The starting design was an antibody Fv modelled against a rhodanese domain-containing protein from Odontellaceae, with both chains gathered around a partly helical patch.

Target sequence: MDLSSKEEVRKAASDPRVVFIDVRSHEEVSLKSLKRPYIHAPCVVTECNRLEEEGEKLVPEKDVPIVLFCRSGRRASKAKEVLQGMGYTNIFNAGGITDLDHLFED

Starting design: VH: QVQLQQPGTELVNPGASLKMSCKTSGYTDDSNSMHWVKQTPGQGLEWIGAISPGFDGTSYSQKFKGKATLTTDTSSSTAYMQLSSLTSEDSAVYYCARSEDDSIEYWGQGTSVTVSS VL: QIVLTQSPSSLAVSVGEKVTLSCKSSQSLLYEGSKKNYLAWYQQKSGRSPKLLLHWASTRASGVPDRFTGSGSGTDFTLTISSVKAEDLAVYYCQQGVALPYTFGGGTKLEIK

A model of the two together, with the target as the first chain:
Amino acid sequence: MDLSSKEEVRKAASDPRVVFIDVRSHEEVSLKSLKRPYIHAPCVVTECNRLEEEGEKLVPEKDVPIVLFCRSGRRASKAKEVLQGMGYTNIFNAGGITDLDHLFED
Amino acid sequence: QVQLQQPGTELVNPGASLKMSCKTSGYTDDSNSMHWVKQTPGQGLEWIGAISPGFDGTSYSQKFKGKATLTTDTSSSTAYMQLSSLTSEDSAVYYCARSEDDSIEYWGQGTSVTVSS
Amino acid sequence: QIVLTQSPSSLAVSVGEKVTLSCKSSQSLLYEGSKKNYLAWYQQKSGRSPKLLLHWASTRASGVPDRFTGSGSGTDFTLTISSVKAEDLAVYYCQQGVALPYTFGGGTKLEIK
Repeated sequence: MDLSSKEEVRKAASDPRVVFIDVRSHEEVSLKSLKRPYIHAPCVVTECNRLEEEGEKLVPEKDVPIVLFCRSGRRASKAKEVLQGMGYTNIFNAGGITDLDHLFED
Repeated sequence: QVQLQQPGTELVNPGASLKMSCKTSGYTDDSNSMHWVKQTPGQGLEWIGAISPGFDGTSYSQKFKGKATLTTDTSSSTAYMQLSSLTSEDSAVYYCARSEDDSIEYWGQGTSVTVSS
Repeated sequence: QIVLTQSPSSLAVSVGEKVTLSCKSSQSLLYEGSKKNYLAWYQQKSGRSPKLLLHWASTRASGVPDRFTGSGSGTDFTLTISSVKAEDLAVYYCQQGVALPYTFGGGTKLEIK
């Protein structure tokens, strides 16, 4: 699992161009969602269909900070691989949504 | 094979609280939610709420806020629902059910609750 | 909350007949993020818990016979039983999972003549 450091995620999250992407299932998002703007692009460990099909429409700029999160970081690691293969260069794996929320409360 | 085990029957007094259990066996993915569903005899199904066992994600139908409380014990693979201040309107069958692939797939056999004086 | 309306409320058919059950939603069940319709169908036999037949409108759950098919998108959905068997005696429910609170239809009671 390729987790970014808390300092890297905090710096990325403070950039006004930041894009948060939740890669959890629809049910997970329905039960708890990030309290900041985010894109929902559900992934499983083997595929990230919305990112593969719509990623360039959803995030046109390849160098903006992208903060990925799921429950623990496993699906976010898959999403990072997919986005890197599409030419995105500034991607962070924040791990879980709970860990990400705590960064903003501090 | 995934199985959900619930107590079969509970007879309780009005005004009491009841904490019922739902134990999962044959299932190792803790990212899937546990749902609770009420069925009144001869009536349809009502979604009570759900709890995600992997983190603090709990949601209730508005009708059941203050009536139902959902908890989990991950070490024993058991989910719980507590119903408070029981009345005859709470007499029903209560199912626990676990999701897979964004759908409620595995159902317990239900707990039949009878509230009587 | 999203209201699901099932029709007919009950019907009786002979073994071998084709049955079509309707579920209509007050709001679209199509989620743009996944491009899936979050509509499930359940079968409930008397004295038993519900059994998942279909999810995402048309995806058959494991072990469900081919005679059960689902179709529809958005607000209008159909469960079809291509050749009814005696064991299909049950109440059939639709359920939406697109938005909380999740809701169920009122059910269709299928009887065998």

No experiment was done, so the structures and all effects on binding are model predictions. Numbering runs sequentially along each chain, and binder residues are marked VH or VL.

VH S33, H35 and S99 hydrogen-bonded to target E27, while VH D102 bonded to its backbone and to target S25. VL Y31 and Y38 lay against target H26, with Y31 also packing against and hydrogen-bonding to target H40. VH A50 and VL L100 covered target L31. Salt bridges joined VH D30 to target R71 and VL K35 to target E54.

The first variant combined S to D at VH position 31 with Y to L at VL position 38, and the calculation strongly disfavored it. Both new side chains kept the old contacts, with target R71 and H26 respectively. A leucine may support an imidazole less well than an aromatic ring does, but the contacts did not explain so large a drop.

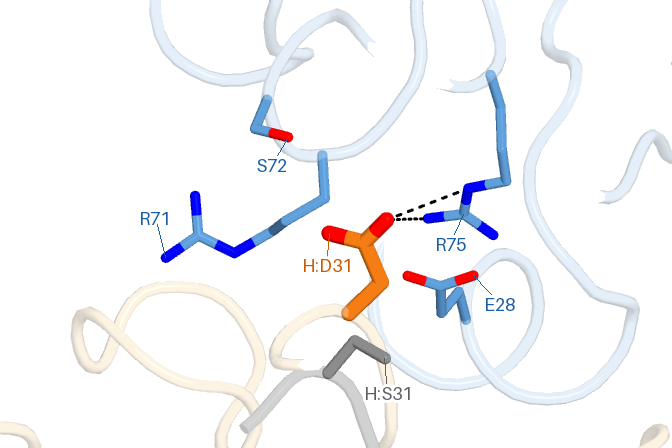
S to D at VH 31 near target E28, R71, S72 and R75, with the old side chain gray, the new one orange and the target blue. The close-ups each come from a single predicted structure, whose polar contacts are dashed; a bond that most other predictions lack is treated as absent in the text.

With S to T at VH position 31 and Y to H at VL position 102, predicted affinity was about unchanged. Threonine rested against target R71 as serine had, and the histidine gave up only a faint contact with target E27. Little seemed to hinge on either difference, and the starting sequence remained the working design.

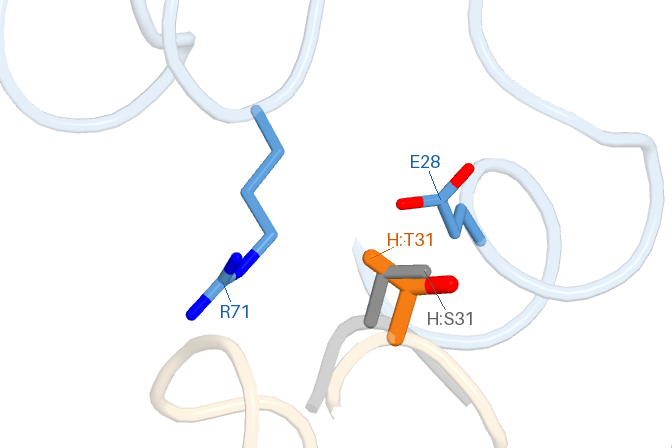
S to T at VH 31, with target E28 and R71.

G to P at VL position 33, in CDR-L1, made the Fv more likely to bind, by the model. Glycine had only brushed target H40, P42 and R50, whereas proline settled against R50. Its ring adds nonpolar surface and restricts the backbone, either of which could have helped. This became the working design.

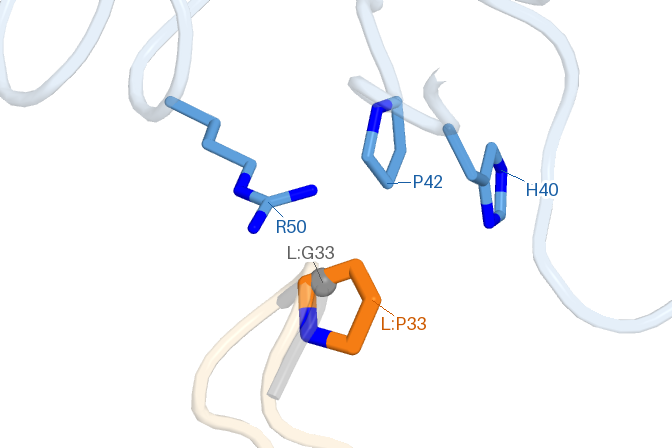
G to P at VL 33, with target H40, P42 and R50.

Next came N to D at VH position 32 and S to G at VL position 34, which lowered predicted affinity. The VH residue had no lasting target contact in either form, and the VL residue traded a light touch on target P42 for one on R50. The neighboring VL K35 lost its salt bridge to target E54, perhaps because glycine loosened the loop.

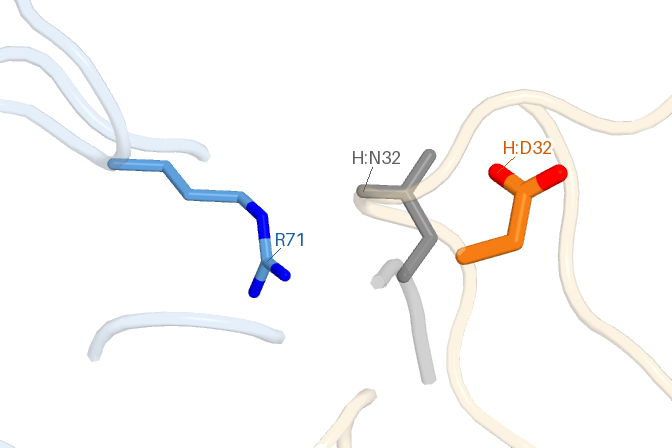
N to D at VH 32, with target R71.

The calculation favored T to K at VH position 58 together with V to N at VL position 98. The lysine merely grazed target L31, where threonine had made no stable contact. In CDR-L3, asparagine kept valine's backbone hydrogen bond to target H26 and added a side-chain bond to it. An amide suits a histidine partner, so this was the likelier source of the gain, though it was not tested alone. Both substitutions joined the working design.

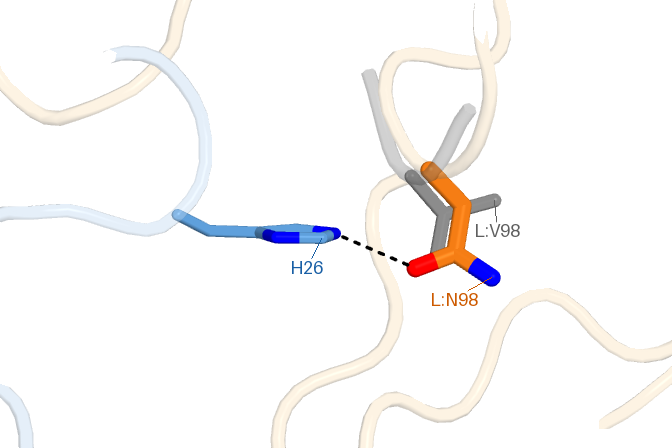
V to N at VL 98, with target H26.

S to K at VH position 103 and Y to E at VL position 31 gave a much lower predicted affinity. The VH position stayed clear of the target. Glutamate still reached target H26 but lost the tyrosine's packing and hydrogen bond with H40. VL P33 also left target R50, the VL K35 salt bridge broke, and VL N98 lost its side-chain bond. Despite new contacts elsewhere, this suggested that the tyrosine had helped seat CDR-L1.

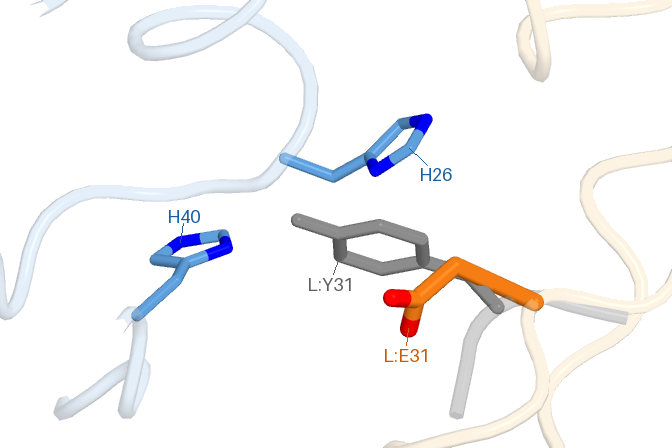
Y to E at VL 31, with target H26 and H40.

A variant carrying Y to M at VL position 38 and N to E at VL position 98 was less likely to bind, by the model. Methionine still lay against target H26, but glutamate kept only the backbone bond to it, and VH D102 let go of target S25. Losing the amide, the aromatic ring or both could have outweighed the contacts gained elsewhere.

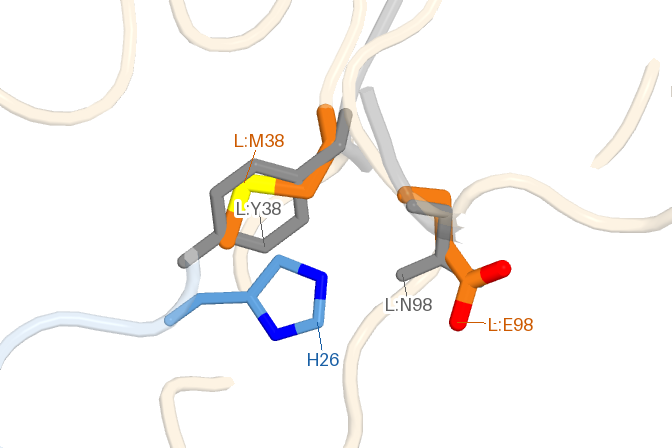
N to E at VL 98 and Y to M at VL 38, with target H26.

G to D at VL position 97, paired with Y to W at VL position 102, was disfavored by the calculation. Aspartate stayed as marginal to target H26 as glycine had been, while tryptophan exchanged tyrosine's faint touch on target E27 for packing against S30. The contacts gave no clear reason for the decline, although an unpartnered charge or extra bulk could be costly here.

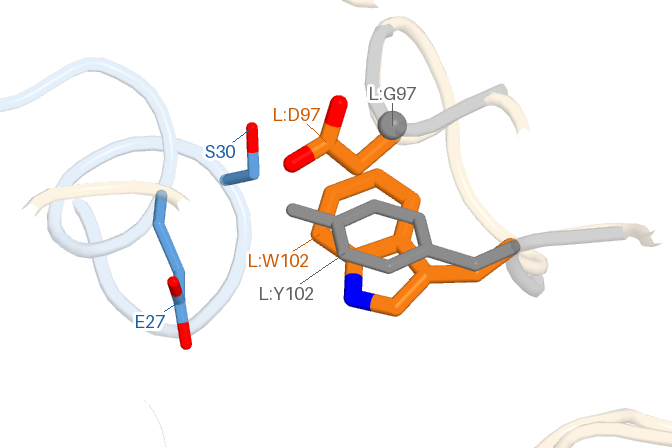
Y to W at VL 102 and G to D at VL 97, with target E27 and S30.

After Y to F at VL position 38 and L to R at VL position 100, predicted affinity fell sharply. Phenylalanine kept the packing against target H26. Arginine gave up leucine's contact with target S30 but stayed on L31 and bonded to its backbone, and VH W47 and S59 also engaged L31. Meanwhile VL N98 lost its hydrogen bonds to H26, and VL K35 its salt bridge. The long charged side chain may have shifted the Fv, though the missing tyrosine hydroxyl could also have mattered.

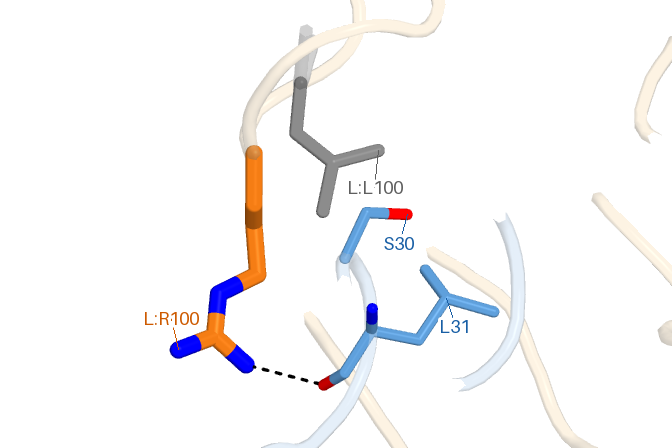
L to R at VL 100, with target S30 and L31.

S to Y at VH position 33 with Y to L at VL position 31 left the Fv far less likely to bind, by the model. The new tyrosine packed against target E28 and L31 but sacrificed serine's hydrogen bond to E27. Leucine retained target H26 and lost H40, and the VL N98 side-chain bond disappeared too. Nonpolar contact apparently made up poorly for the lost polar partners.

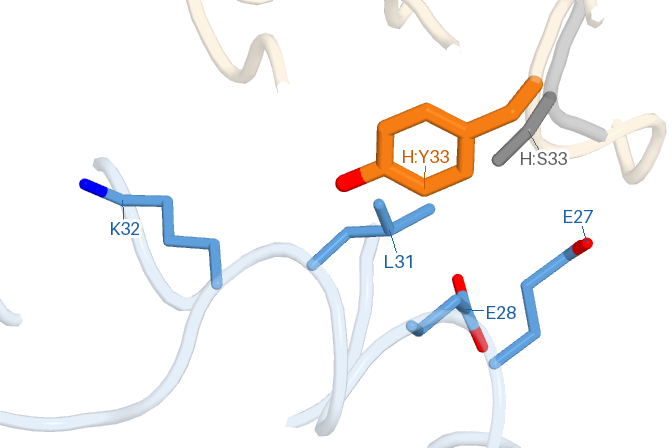
S to Y at VH 33, with target E27, E28, L31 and K32.

For S to D at both VH position 31 and VH position 52, the calculation showed no real preference. The serines had rested against target R71 and skimmed L31, respectively. Each aspartate formed a salt bridge with R71 but also sat near target E28, so attraction and repulsion may have cancelled. Neither was kept. Tolerance of VH D31 here pointed toward VL L38 as the trouble in the first variant.

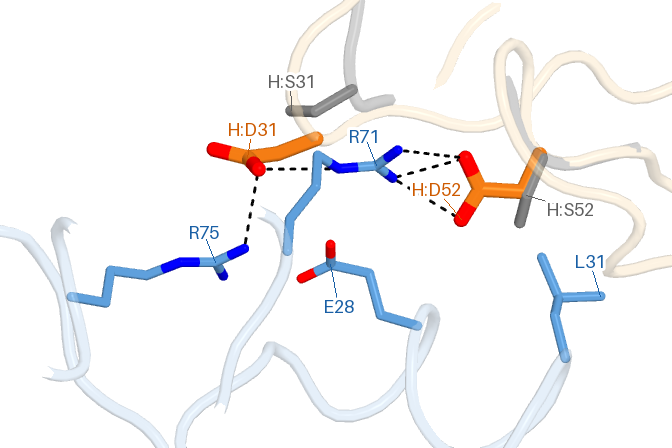
S to D at VH 31 and VH 52, with target E28, L31, R71 and R75.

G to S at VL position 97 left predicted affinity essentially level and was not carried forward. Serine remained at the fringe of target H26, and a new hydrogen bond from VL Y102 to target E27 brought no evident benefit. There seemed to be room for a small neutral side chain.

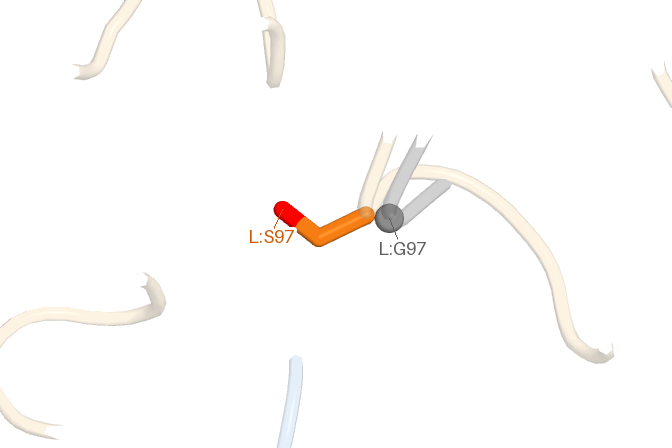
G to S at VL 97, with no target residue close enough to draw.

S to N at VH position 52 and G to Y at VH position 54, both in CDR-H2, raised predicted affinity. Asparagine lost serine's slight contact with target L31, and tyrosine just reached target R71 and T98, where glycine had touched nothing. The clearer change was at VH F55, which now packed across target E28, L31 and K32. The pair may have acted by repositioning that ring, and both entered the working design.

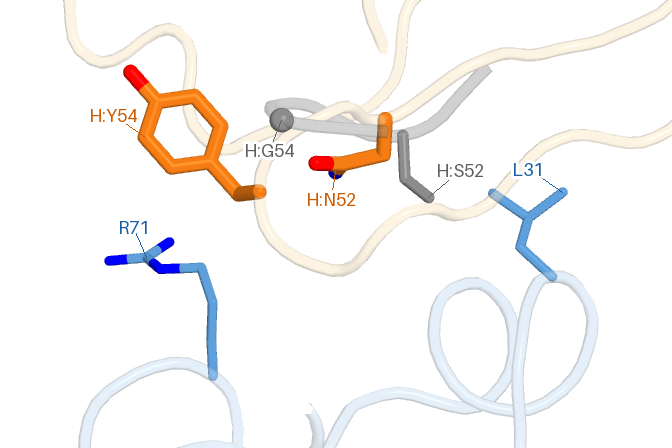
G to Y at VH 54 and S to N at VH 52, with target L31 and R71.

Y to F at VL position 31 plus Y to H at VL position 38 was heavily disfavored by the calculation. Both rings still packed against target H26, and phenylalanine also against H40, but its lack of a hydroxyl removed the hydrogen bond to H40. Added contacts with target I97, P42 and E27 did not compensate. Aromatic packing alone appeared insufficient, though either substitution could have been responsible.

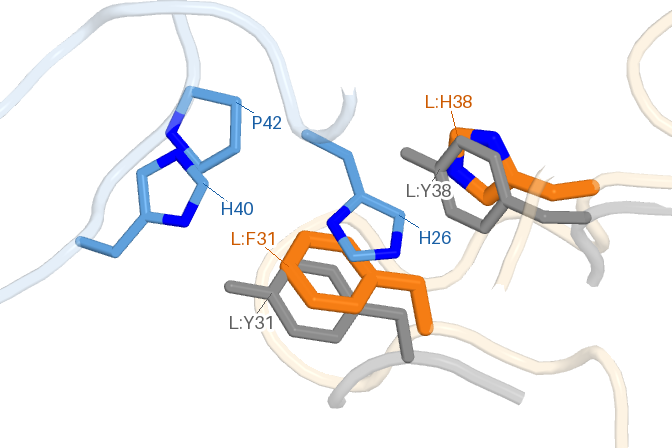
Y to F at VL 31 and Y to H at VL 38, with target H26, H40 and P42.

With S to F at VH position 59 and Y to L at VL position 31, predicted affinity was far lower. Phenylalanine, like serine, scarcely met target L31. Leucine again kept target H26 while losing H40, and VL N98 again lost its side-chain bond. The same pattern with a different partner substitution strengthened the case for tyrosine at VL 31.

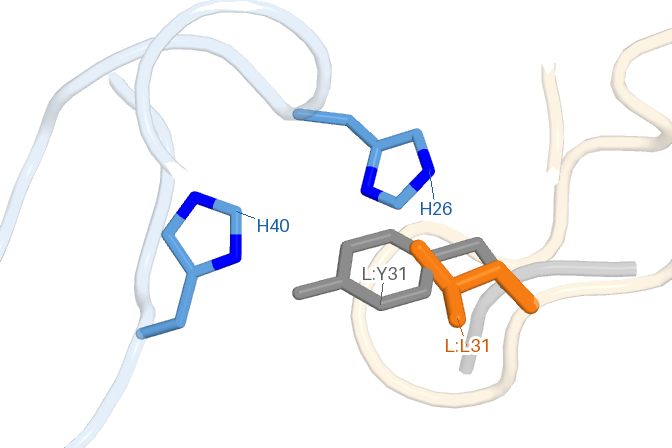
Y to L at VL 31, with target H26 and H40.

The best design overall carried N52, Y54 and K58 in VH, with P33 and N98 in VL. Its interface was predicted with confidence, and it was much more likely to bind than the start, by the model.

Final design: VH: QVQLQQPGTELVNPGASLKMSCKTSGYTDDSNSMHWVKQTPGQGLEWIGAINPYFDGKSYSQKFKGKATLTTDTSSSTAYMQLSSLTSEDSAVYYCARSEDDSIEYWGQGTSVTVSS VL: QIVLTQSPSSLAVSVGEKVTLSCKSSQSLLYEPSKKNYLAWYQQKSGRSPKLLLHWASTRASGVPDRFTGSGSGTDFTLTISSVKAEDLAVYYCQQGNALPYTFGGGTKLEIK

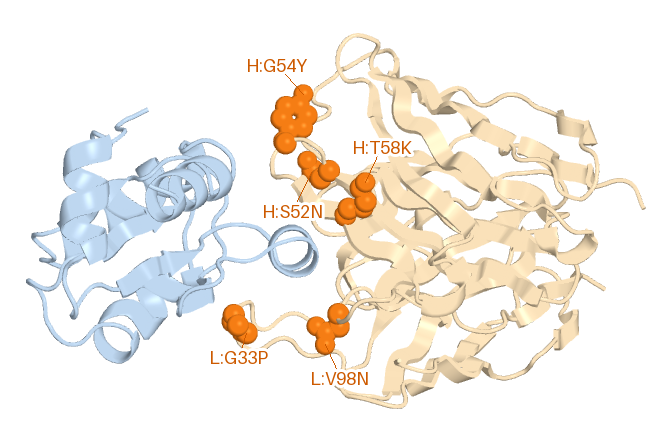
The final complex, with the target pale blue, the binder pale orange and side chains that differ from the start as orange spheres.

For this target, the predictions favored tyrosines at VL 31 and 38 against H26, with the VL 31 hydroxyl bonding to H40, and an amide at VL 98. Every variant replacing either tyrosine fared worse, although each carried a second substitution. Proline at VL 33 suited target H40 and R50, and lysine at VL 35 paired with E53 and E54. Target E27 was held by polar side chains at VH 33, 35 and 99, with aspartate at VH 102 bonding to its backbone and to S25. The target stretch from E28 to K32 took nonpolar cover from VH A50, VH F55 and VL L100. The predictions argued for caution with bulk at VH 33 and charge at VL 97, 98 or 100, and offered no reward for extra acids near target R71, where E28 lies close by.